Mutations at the interface of a minibinder with an Rrf2 family regulator

The starting design is a 91-residue minibinder modelled with its second and third helices against an Rrf2 family transcriptional regulator from an Omnitrophica bacterium. All structures and effects on binding described here are computed predictions, not measurements.

Target sequence: MKLTLRTYYAVLALSAMIDESPAEERWHRIEEIATERGISESFLLQVFQDLKKTGLVNSKRGAQGGYALGRLPEKINLAEIIESVEGPILPCPVEDRGNGTAHPECWRALDRIWEDVRGQVHEVAEGHTLDEIAKRLKSDDPKMYYI

Starting design: SEEERIRRIVKEGMEVLLEYVEDEDDRDDVKYYLKALEKYPDDAEEVLAGMLYFFDDDYEEDKEVFEELFKALKEDPEKFIKKLIEFILSQ

Folding the sequences together gives this model.
Amino acid sequence: MKLTLRTYYAVLALSAMIDESPAEERWHRIEEIATERGISESFLLQVFQDLKKTGLVNSKRGAQGGYALGRLPEKINLAEIIESVEGPILPCPVEDRGNGTAHPECWRALDRIWEDVRGQVHEVAEGHTLDEIAKRLKSDDPKMYYI
Amino acid sequence: SEEERIRRIVKEGMEVLLEYVEDEDDRDDVKYYLKALEKYPDDAEEVLAGMLYFFDDDYEEDKEVFEELFKALKEDPEKFIKKLIEFILSQ
């Protein structure tokens, strides 16, 4: 597995849609998010397809519409974000088995070790919520220009 | 040239779609994606997909429709435009 800019853009875009007032749900256009985060709008179009498909965002039509988070920021985790835009974390290195059995060339013991490693990586990623990530993004603001 | 052909068909489809969409909010959304097509003419399929996913209520029910739309886009422009209108009006 290799993290790409798609994951970074997804995290930045999702963080831009966190409402400061929990009582109000705000809807964001991709152009607005792209401007706020300095991200290519055409690239965010691709990212939002994946985010919509997996339910991490919802859409609302009309002049007051756009996109919003599909769940509360504390209910969205990094594993979900990665898998939405990159595919499964550390997938089996061989193609899927068409007959519902383990791939004939997979070693049973090695396959179990691999699944354990994948599971631990996935669990670590699950431990990072969008809420936590967004707080870290704010605290890492690069304001050291005038030292 | 194939990318230019796809762009023209997508543009025509969205313009024809505006002739059938009566809801002003839906018309505004289609116009938004027409504008995006002007800004990103080399990304016509991505702009189209963006609009489809924006209007879509349930991806699992509609993923086969999306596959048929993109196939028709490449193979049968009249079928594409008809299916595009049917999909958007059904949402």

On binder helix 2, Asp26 forms a salt bridge with target Arg61, Asp29 with target Arg29, and Lys39 with target Glu31 and Glu41. Binder Tyr40, in the following loop, rests on target Glu41 and Ser42. On binder helix 3, Tyr53 lies against target Gln49 and Lys53, Phe54 against target Ser59, Arg61, Gly66 and Tyr67, and Phe55 against target Arg61. Each variant is built on and compared with the reference, the best design so far, which is initially the starting design.

Versus the reference, the Lys39Tyr/Gln91Glu variant is predicted to be a far weaker binder. Tyrosine removes the positive charge that pairs with target Glu31 and Glu41, while glutamate replaces a terminal residue that hydrogen-bonds to target Arg61 through its backbone. The variant cannot be placed reliably on the target. The lost salt bridges are a plausible cause, but neither mutation is tested alone.

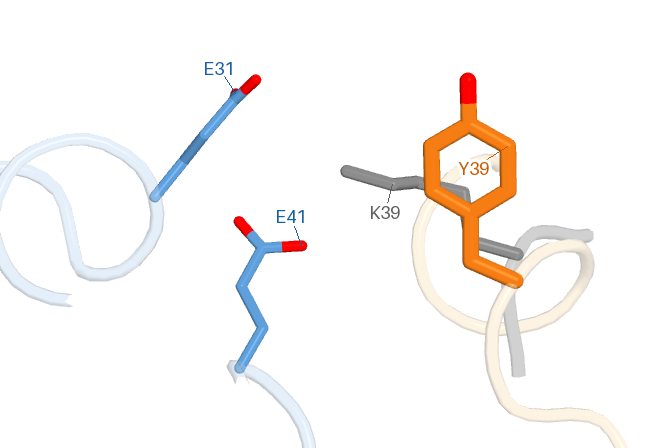
Lys39Tyr beside target Glu31 and Glu41, with the old side chain in gray, the new one in orange and target residues in blue. Here and below, any dashes link polar atoms that lie close in one sampled model; the discussion ignores those that don't recur across predictions.

The Ala49Ser/Phe54His variant, modelled with the target, appears to bind far more weakly. Both helix 3 positions become more polar: serine adds a hydroxyl where alanine touches target Gln49, and histidine replaces the phenyl ring lying against target Ser59, Arg61, Gly66 and Tyr67. No dependable binding geometry emerges, perhaps because one or both sites favor nonpolar packing.

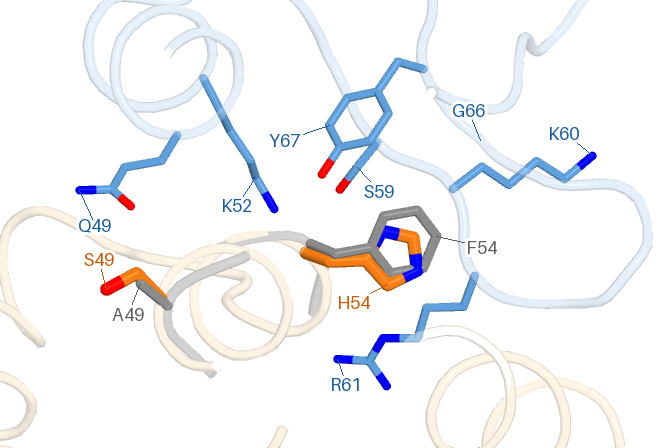
Phe54His and Ala49Ser, with target residues including Gln49, Ser59, Arg61 and Tyr67.

The Asp26Ser mutation is computationally classed as affinity-enhancing. On helix 2, the salt bridge to target Arg61 gives way to a serine hydrogen bond, and neighboring binder Asp25 gains contact with the same arginine. A small neutral group may serve Arg61 with less crowding of negative charge on this acidic stretch of the binder. The variant becomes the reference.

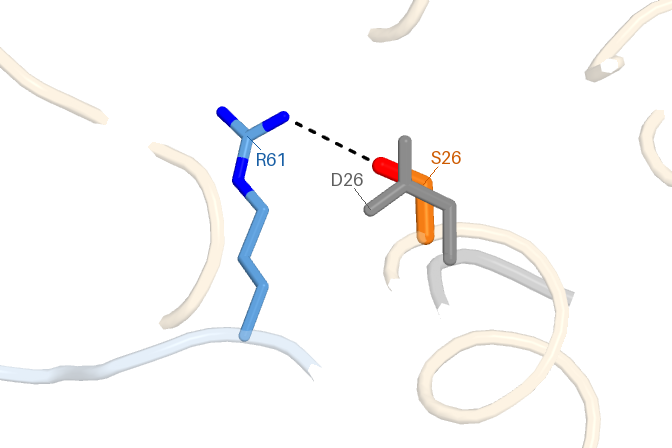
Asp26Ser beside target Arg61.

Variant Tyr53Val/Phe55Ile, assessed against the target, shows a predicted gain in affinity. Val53 keeps the packing against target Gln49 and Lys53 and the backbone hydrogen bond to target Lys52, and now packs against Lys52 too. Ile55 still leans on target Arg61, without the former backbone hydrogen bond. Elsewhere, binder Asp28 and Glu46 gain hydrogen bonds to target Ala63 and Gln49, respectively, while binder Ser26, Lys39 and Asp43 lose their respective links to target Arg61, Glu31 and Ser42. The smaller branched side chains may let helix 3 settle more comfortably, although their separate contributions are unknown. Both are carried forward.

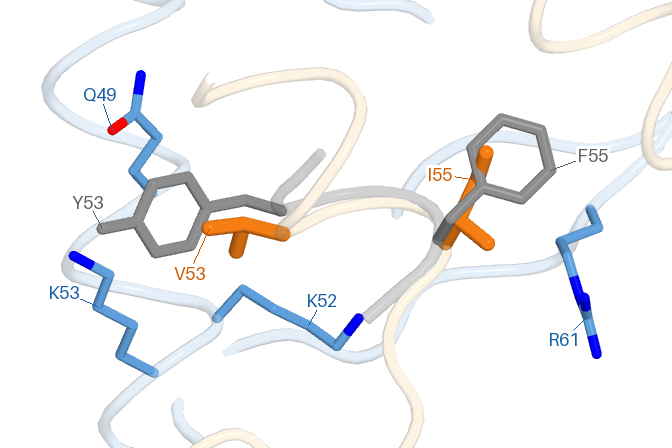
Tyr53Val and Phe55Ile with target Gln49, Lys52, Lys53 and Arg61.

With Phe54Asn/Ile55Glu, predicted binding suffers greatly. In the reference, Phe54 covers target Ser59, Lys60, Arg61, Gly66 and Tyr67, with Ile55 also against Arg61. The polar replacements leave the position of the binder uncertain. Glutamate could in principle pair with the arginine, but the patch seems to favor hydrophobic cover.

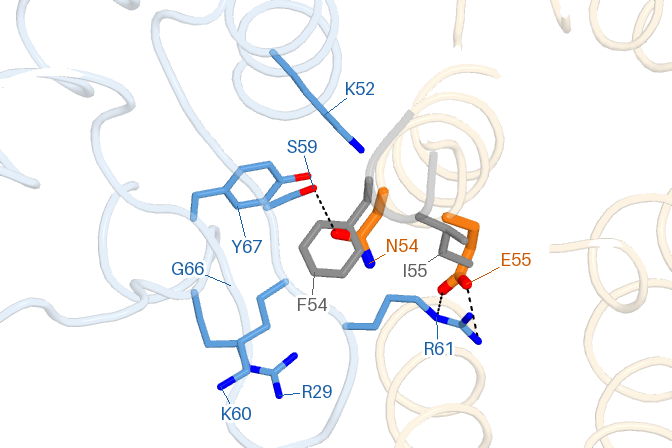
Phe54Asn and Ile55Glu, with target residues including Ser59, Lys60, Arg61 and Tyr67.

Compared with the reference, Asp25Val/Tyr40Trp is expected to be the stronger binder. Trp40 gives up the tyrosine's hydrogen bond to target Glu41, stays against Glu41 and Ser42, and reaches target Leu45. Val25, on helix 2, keeps contact with target Arg61 but leaves Gly62. That arginine regains its hydrogen bond with binder Ser26, forms a salt bridge with binder Asp29 and loses its bond to the backbone of binder Gln91. The gain could come from the larger ring covering Leu45, the rearrangement around Arg61, or both. The two mutations join the reference.

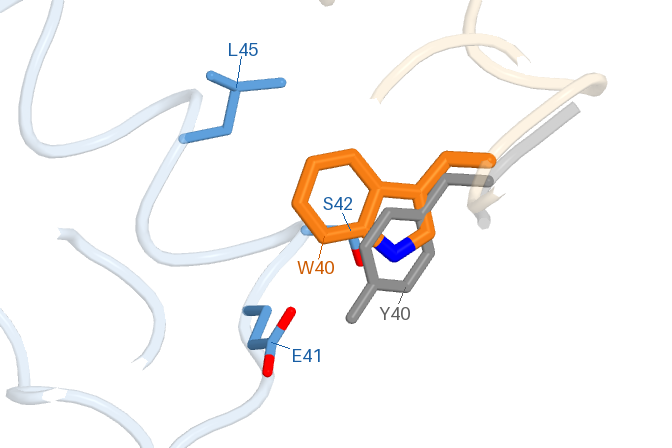
Tyr40Trp with target Glu41, Ser42 and Leu45.

Modelled in the complex, the Tyr33Arg variant seems a much weaker binder. Tyr33, on helix 2, only grazes target Leu45 and Tyr67, yet arginine here leaves no credible docked arrangement. Such light contacts do not explain the result; the ring may support the binder's own fold, or a charge may be unwelcome here.

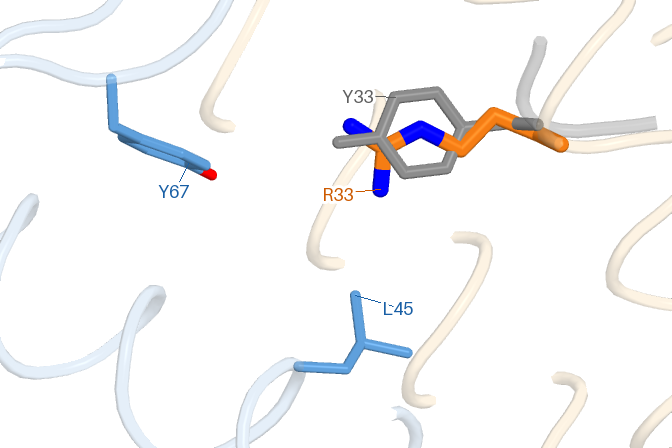
Tyr33Arg superimposed on the earlier design's pose, near target Leu45 and Tyr67.

The Ser26Asn/Tyr59Ser variant is predicted to be strongly affinity-reducing. Asparagine enlarges the side chain that hydrogen-bonds to target Arg61, while serine removes the helix 4 ring that rests on target Lys53. The resulting complex is too uncertain for new contacts to be read, and either mutation could be responsible.

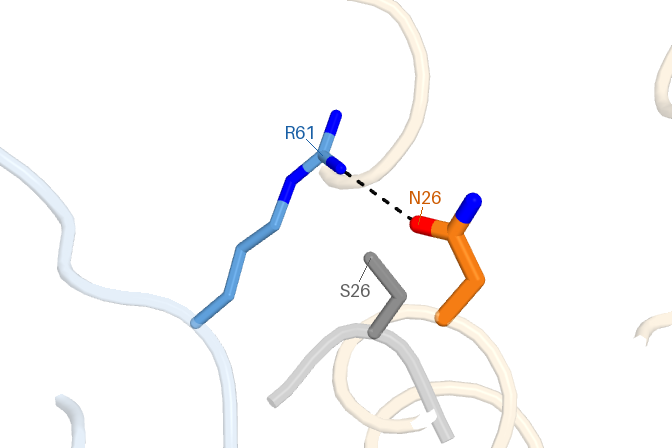
Ser26Asn beside target Arg61.

Variant Tyr59Gln shows a large computed loss in affinity. Whereas the tyrosine packs against target Lys53, glutamine only brushes Lys52 and Lys53. Binder Val53 also loses contact with target Lys53, and binder Glu46 loses a hydrogen bond to target Gln49. This single mutation suggests that a broad ring against the lysine's hydrocarbon chain helps seat the neighboring interface.

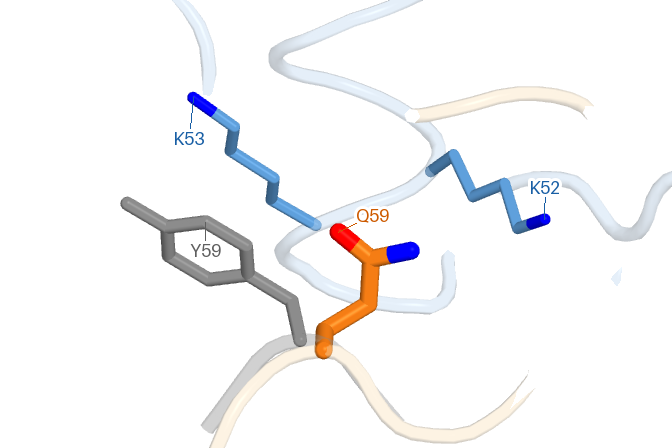
Tyr59Gln with target Lys52 and Lys53.

In the case of Trp40Gln/Ile55Trp, modelled binding deteriorates sharply. Gln40 retains target Ser42 but loses Glu41 and Leu45, while Trp55 lies on target Arg61 as isoleucine does. Binder Val25 gains contact with target Gly62 and binder Asp29 pairs with target Arg29, but binder Ser26 loses its bond to Arg61 and binder Asp28 its packing against target Gly62 and Ala63. Reduced cover at position 40 and added bulk at 55 may both contribute.

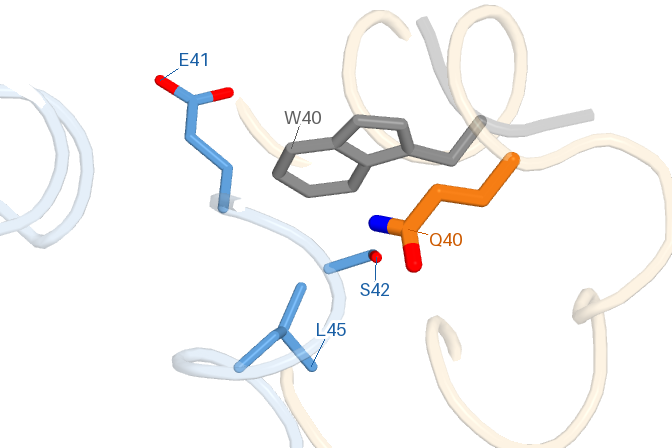
Trp40Gln with target Glu41, Ser42 and Leu45.

Relative to the reference, Phe54Glu is predicted to bind far more weakly. A carboxylate replaces the ring that spans target Ser59 to Arg61, Gly66 and Tyr67, and the binder no longer adopts a well-defined position. Despite the lysine and arginine in this patch, an opposite charge apparently cannot substitute for aromatic packing.

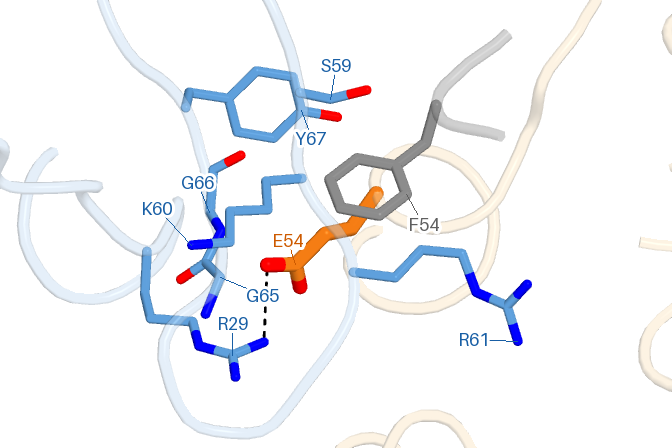
Phe54Glu, with target residues including Ser59, Lys60, Arg61, Gly66 and Tyr67.

The Trp40Leu/Ile55Gln variant, as modelled, appears to have much lower affinity. Leucine is hydrophobic but smaller than the indole lying across target Glu41, Ser42 and Leu45, and glutamine puts a polar group where isoleucine meets target Arg61. No trustworthy placement is obtained, so poorer packing at either site remains an inference.

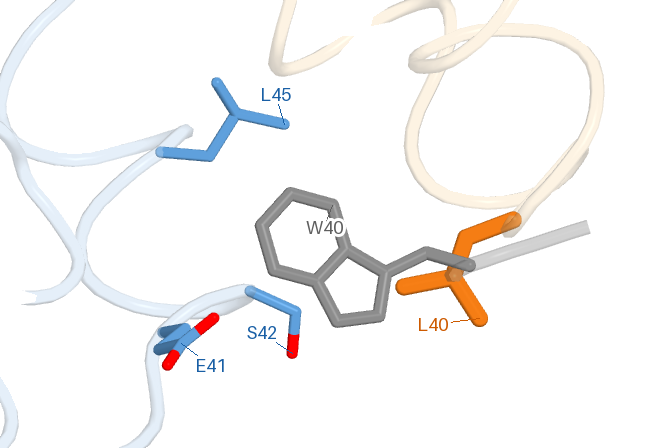
Trp40Leu superimposed on the earlier design's pose, with target Glu41, Ser42 and Leu45.

The Val53Tyr/Asp56Met pair is computed to be severely affinity-reducing. The restored tyrosine packs against target Gln49 but lacks valine's packing against Lys52 and Lys53. Met56, in the loop after helix 3, adds packing against target Lys52, and both positions keep their backbone hydrogen bonds to it. Binder Glu46 loses its hydrogen bonds to target Gln49, and binder Trp40 leaves target Ser42. Extra bulk may shift helix 3, although neither mutation can be singled out.

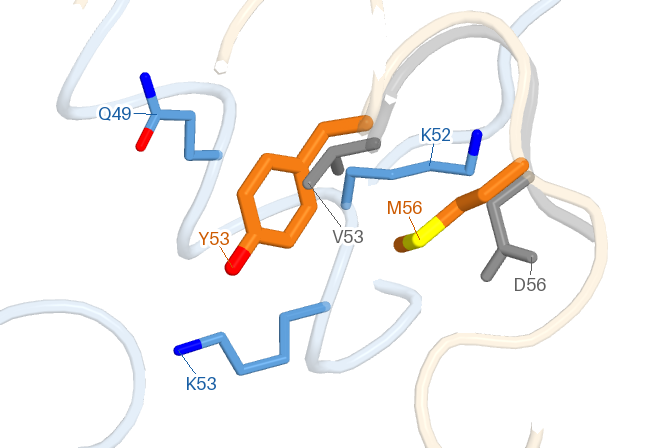
Val53Tyr and Asp56Met with target Gln49, Lys52 and Lys53.

Variant Asp56Glu/Gln91Trp, evaluated against the target, gives a large predicted drop in affinity. Asp56 bonds to target Lys52 through its backbone, which glutamate could also do, and terminal Gln91 scarcely reaches target Arg61. The longer acid and bulky terminus nevertheless yield no reliable complex, a result the reference contacts do not account for.

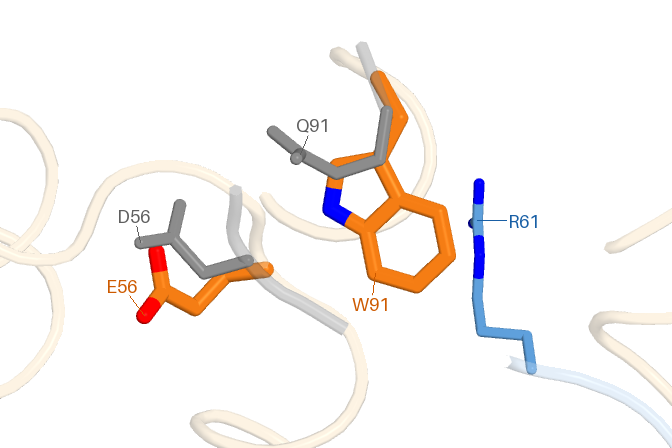
Asp56Glu and Gln91Trp, with target Arg61.

As for Asp28Asn/Ile55Met, binding is expected to suffer greatly. Asp28, on helix 2, lies against target Gly62 and Ala63 and hydrogen-bonds to the Ala63 backbone, whereas asparagine makes only glancing contact with Ala63. Met55 stays on target Arg61. Binder Tyr32 and Phe54 lose packing against target Arg29 and Lys60, respectively, and binder Glu46 loses a hydrogen bond to target Gln49. A carboxylate may hold the target loop better than an amide, but methionine could share responsibility.

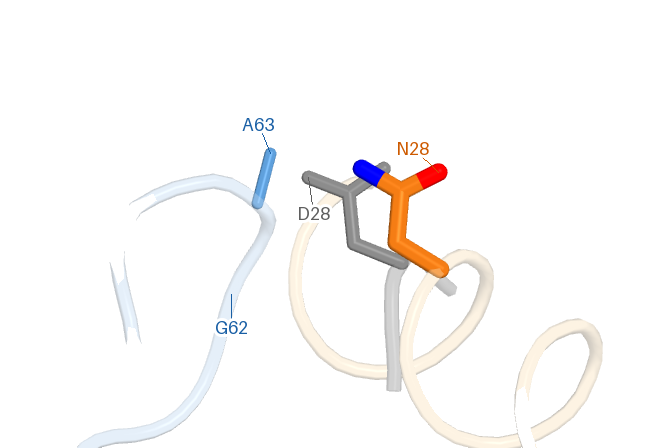
Asp28Asn with target Gly62 and Ala63.

Versus the reference, Asp29Glu is predicted to be by far the weaker binder. The longer helix 2 side chain still packs against target Arg61 and bonds to the backbone of target Gly62, but its salt bridge moves from Arg61 to target Arg29. Adjacent binder Asp28 loses its packing against target Gly62 and Ala63. Since the charge is unchanged, side-chain length probably governs the fit against this loop.

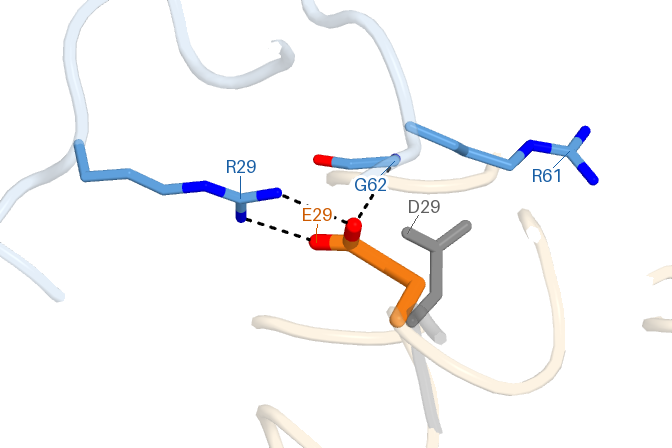
Asp29Glu with target Arg29, Arg61 and Gly62.

The Ile55Val/Tyr59Glu variant, modelled with the target, is seemingly a weaker binder. Val55 remains against target Arg61, but Glu59 makes no steady target contact, even with Lys53, on which the tyrosine rests. Binder Trp40 and Asp43 gain hydrogen bonds to target Glu41 and Ser42, respectively, while Trp40 leaves target Leu45 and binder Tyr32 leaves target Glu31. The outcome fits a need for the ring at position 59, although an effect of valine cannot be excluded.

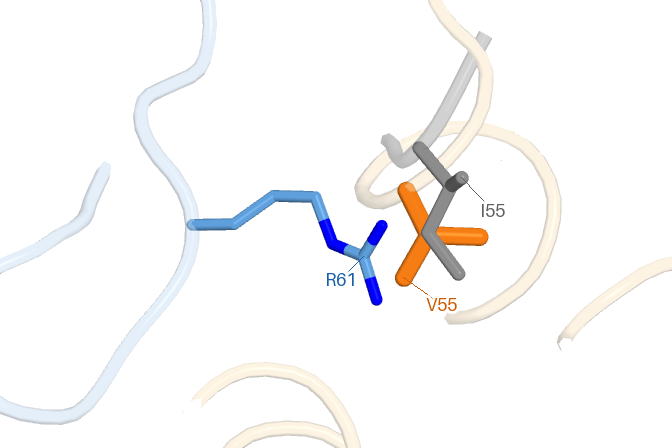
Ile55Val beside target Arg61.

The best design overall carries Asp25Val, Asp26Ser, Tyr40Trp, Tyr53Val and Phe55Ile. Its interface is modelled with confidence, and it is predicted to bind far better than the starting design.

Final design: SEEERIRRIVKEGMEVLLEYVEDEVSRDDVKYYLKALEKWPDDAEEVLAGMLVFIDDDYEEDKEVFEELFKALKEDPEKFIKKLIEFILSQ

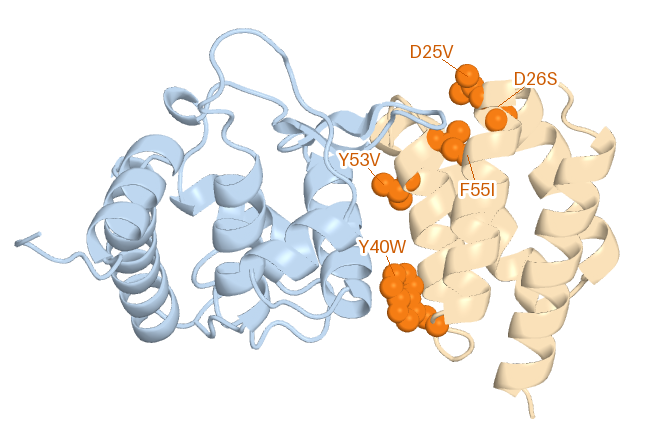
The whole final complex, with the target in pale blue, the binder in pale orange and side chains that differ from the start as orange spheres.

For this target, the predictions favor a binder that surrounds the loop from Arg61 to Ala63 with short polar side chains and hydrophobic packing. Binder Ser26 and Asp29 engage Arg61, and each outperforms the alternative tested alone, aspartate at 26 and glutamate at 29. Binder Asp28 holds the loop's backbone, while binder Val25 and Ile55 lie against the arginine. The predictions also favor aromatic rings at binder position 54, over the target strands bearing Ser59 and Tyr67, at 59, against target Lys53, and at 33, despite its light contact. Tryptophan at 40 reaching target Leu45, compact valine at 53 beside target Lys52 and Lys53, and lysine at 39 facing target Glu41 also appear favorable, though only on evidence from paired mutations. The changes to avoid are polar or charged replacements for the interface rings, even beside an opposite charge on the target, and a longer acid at position 29.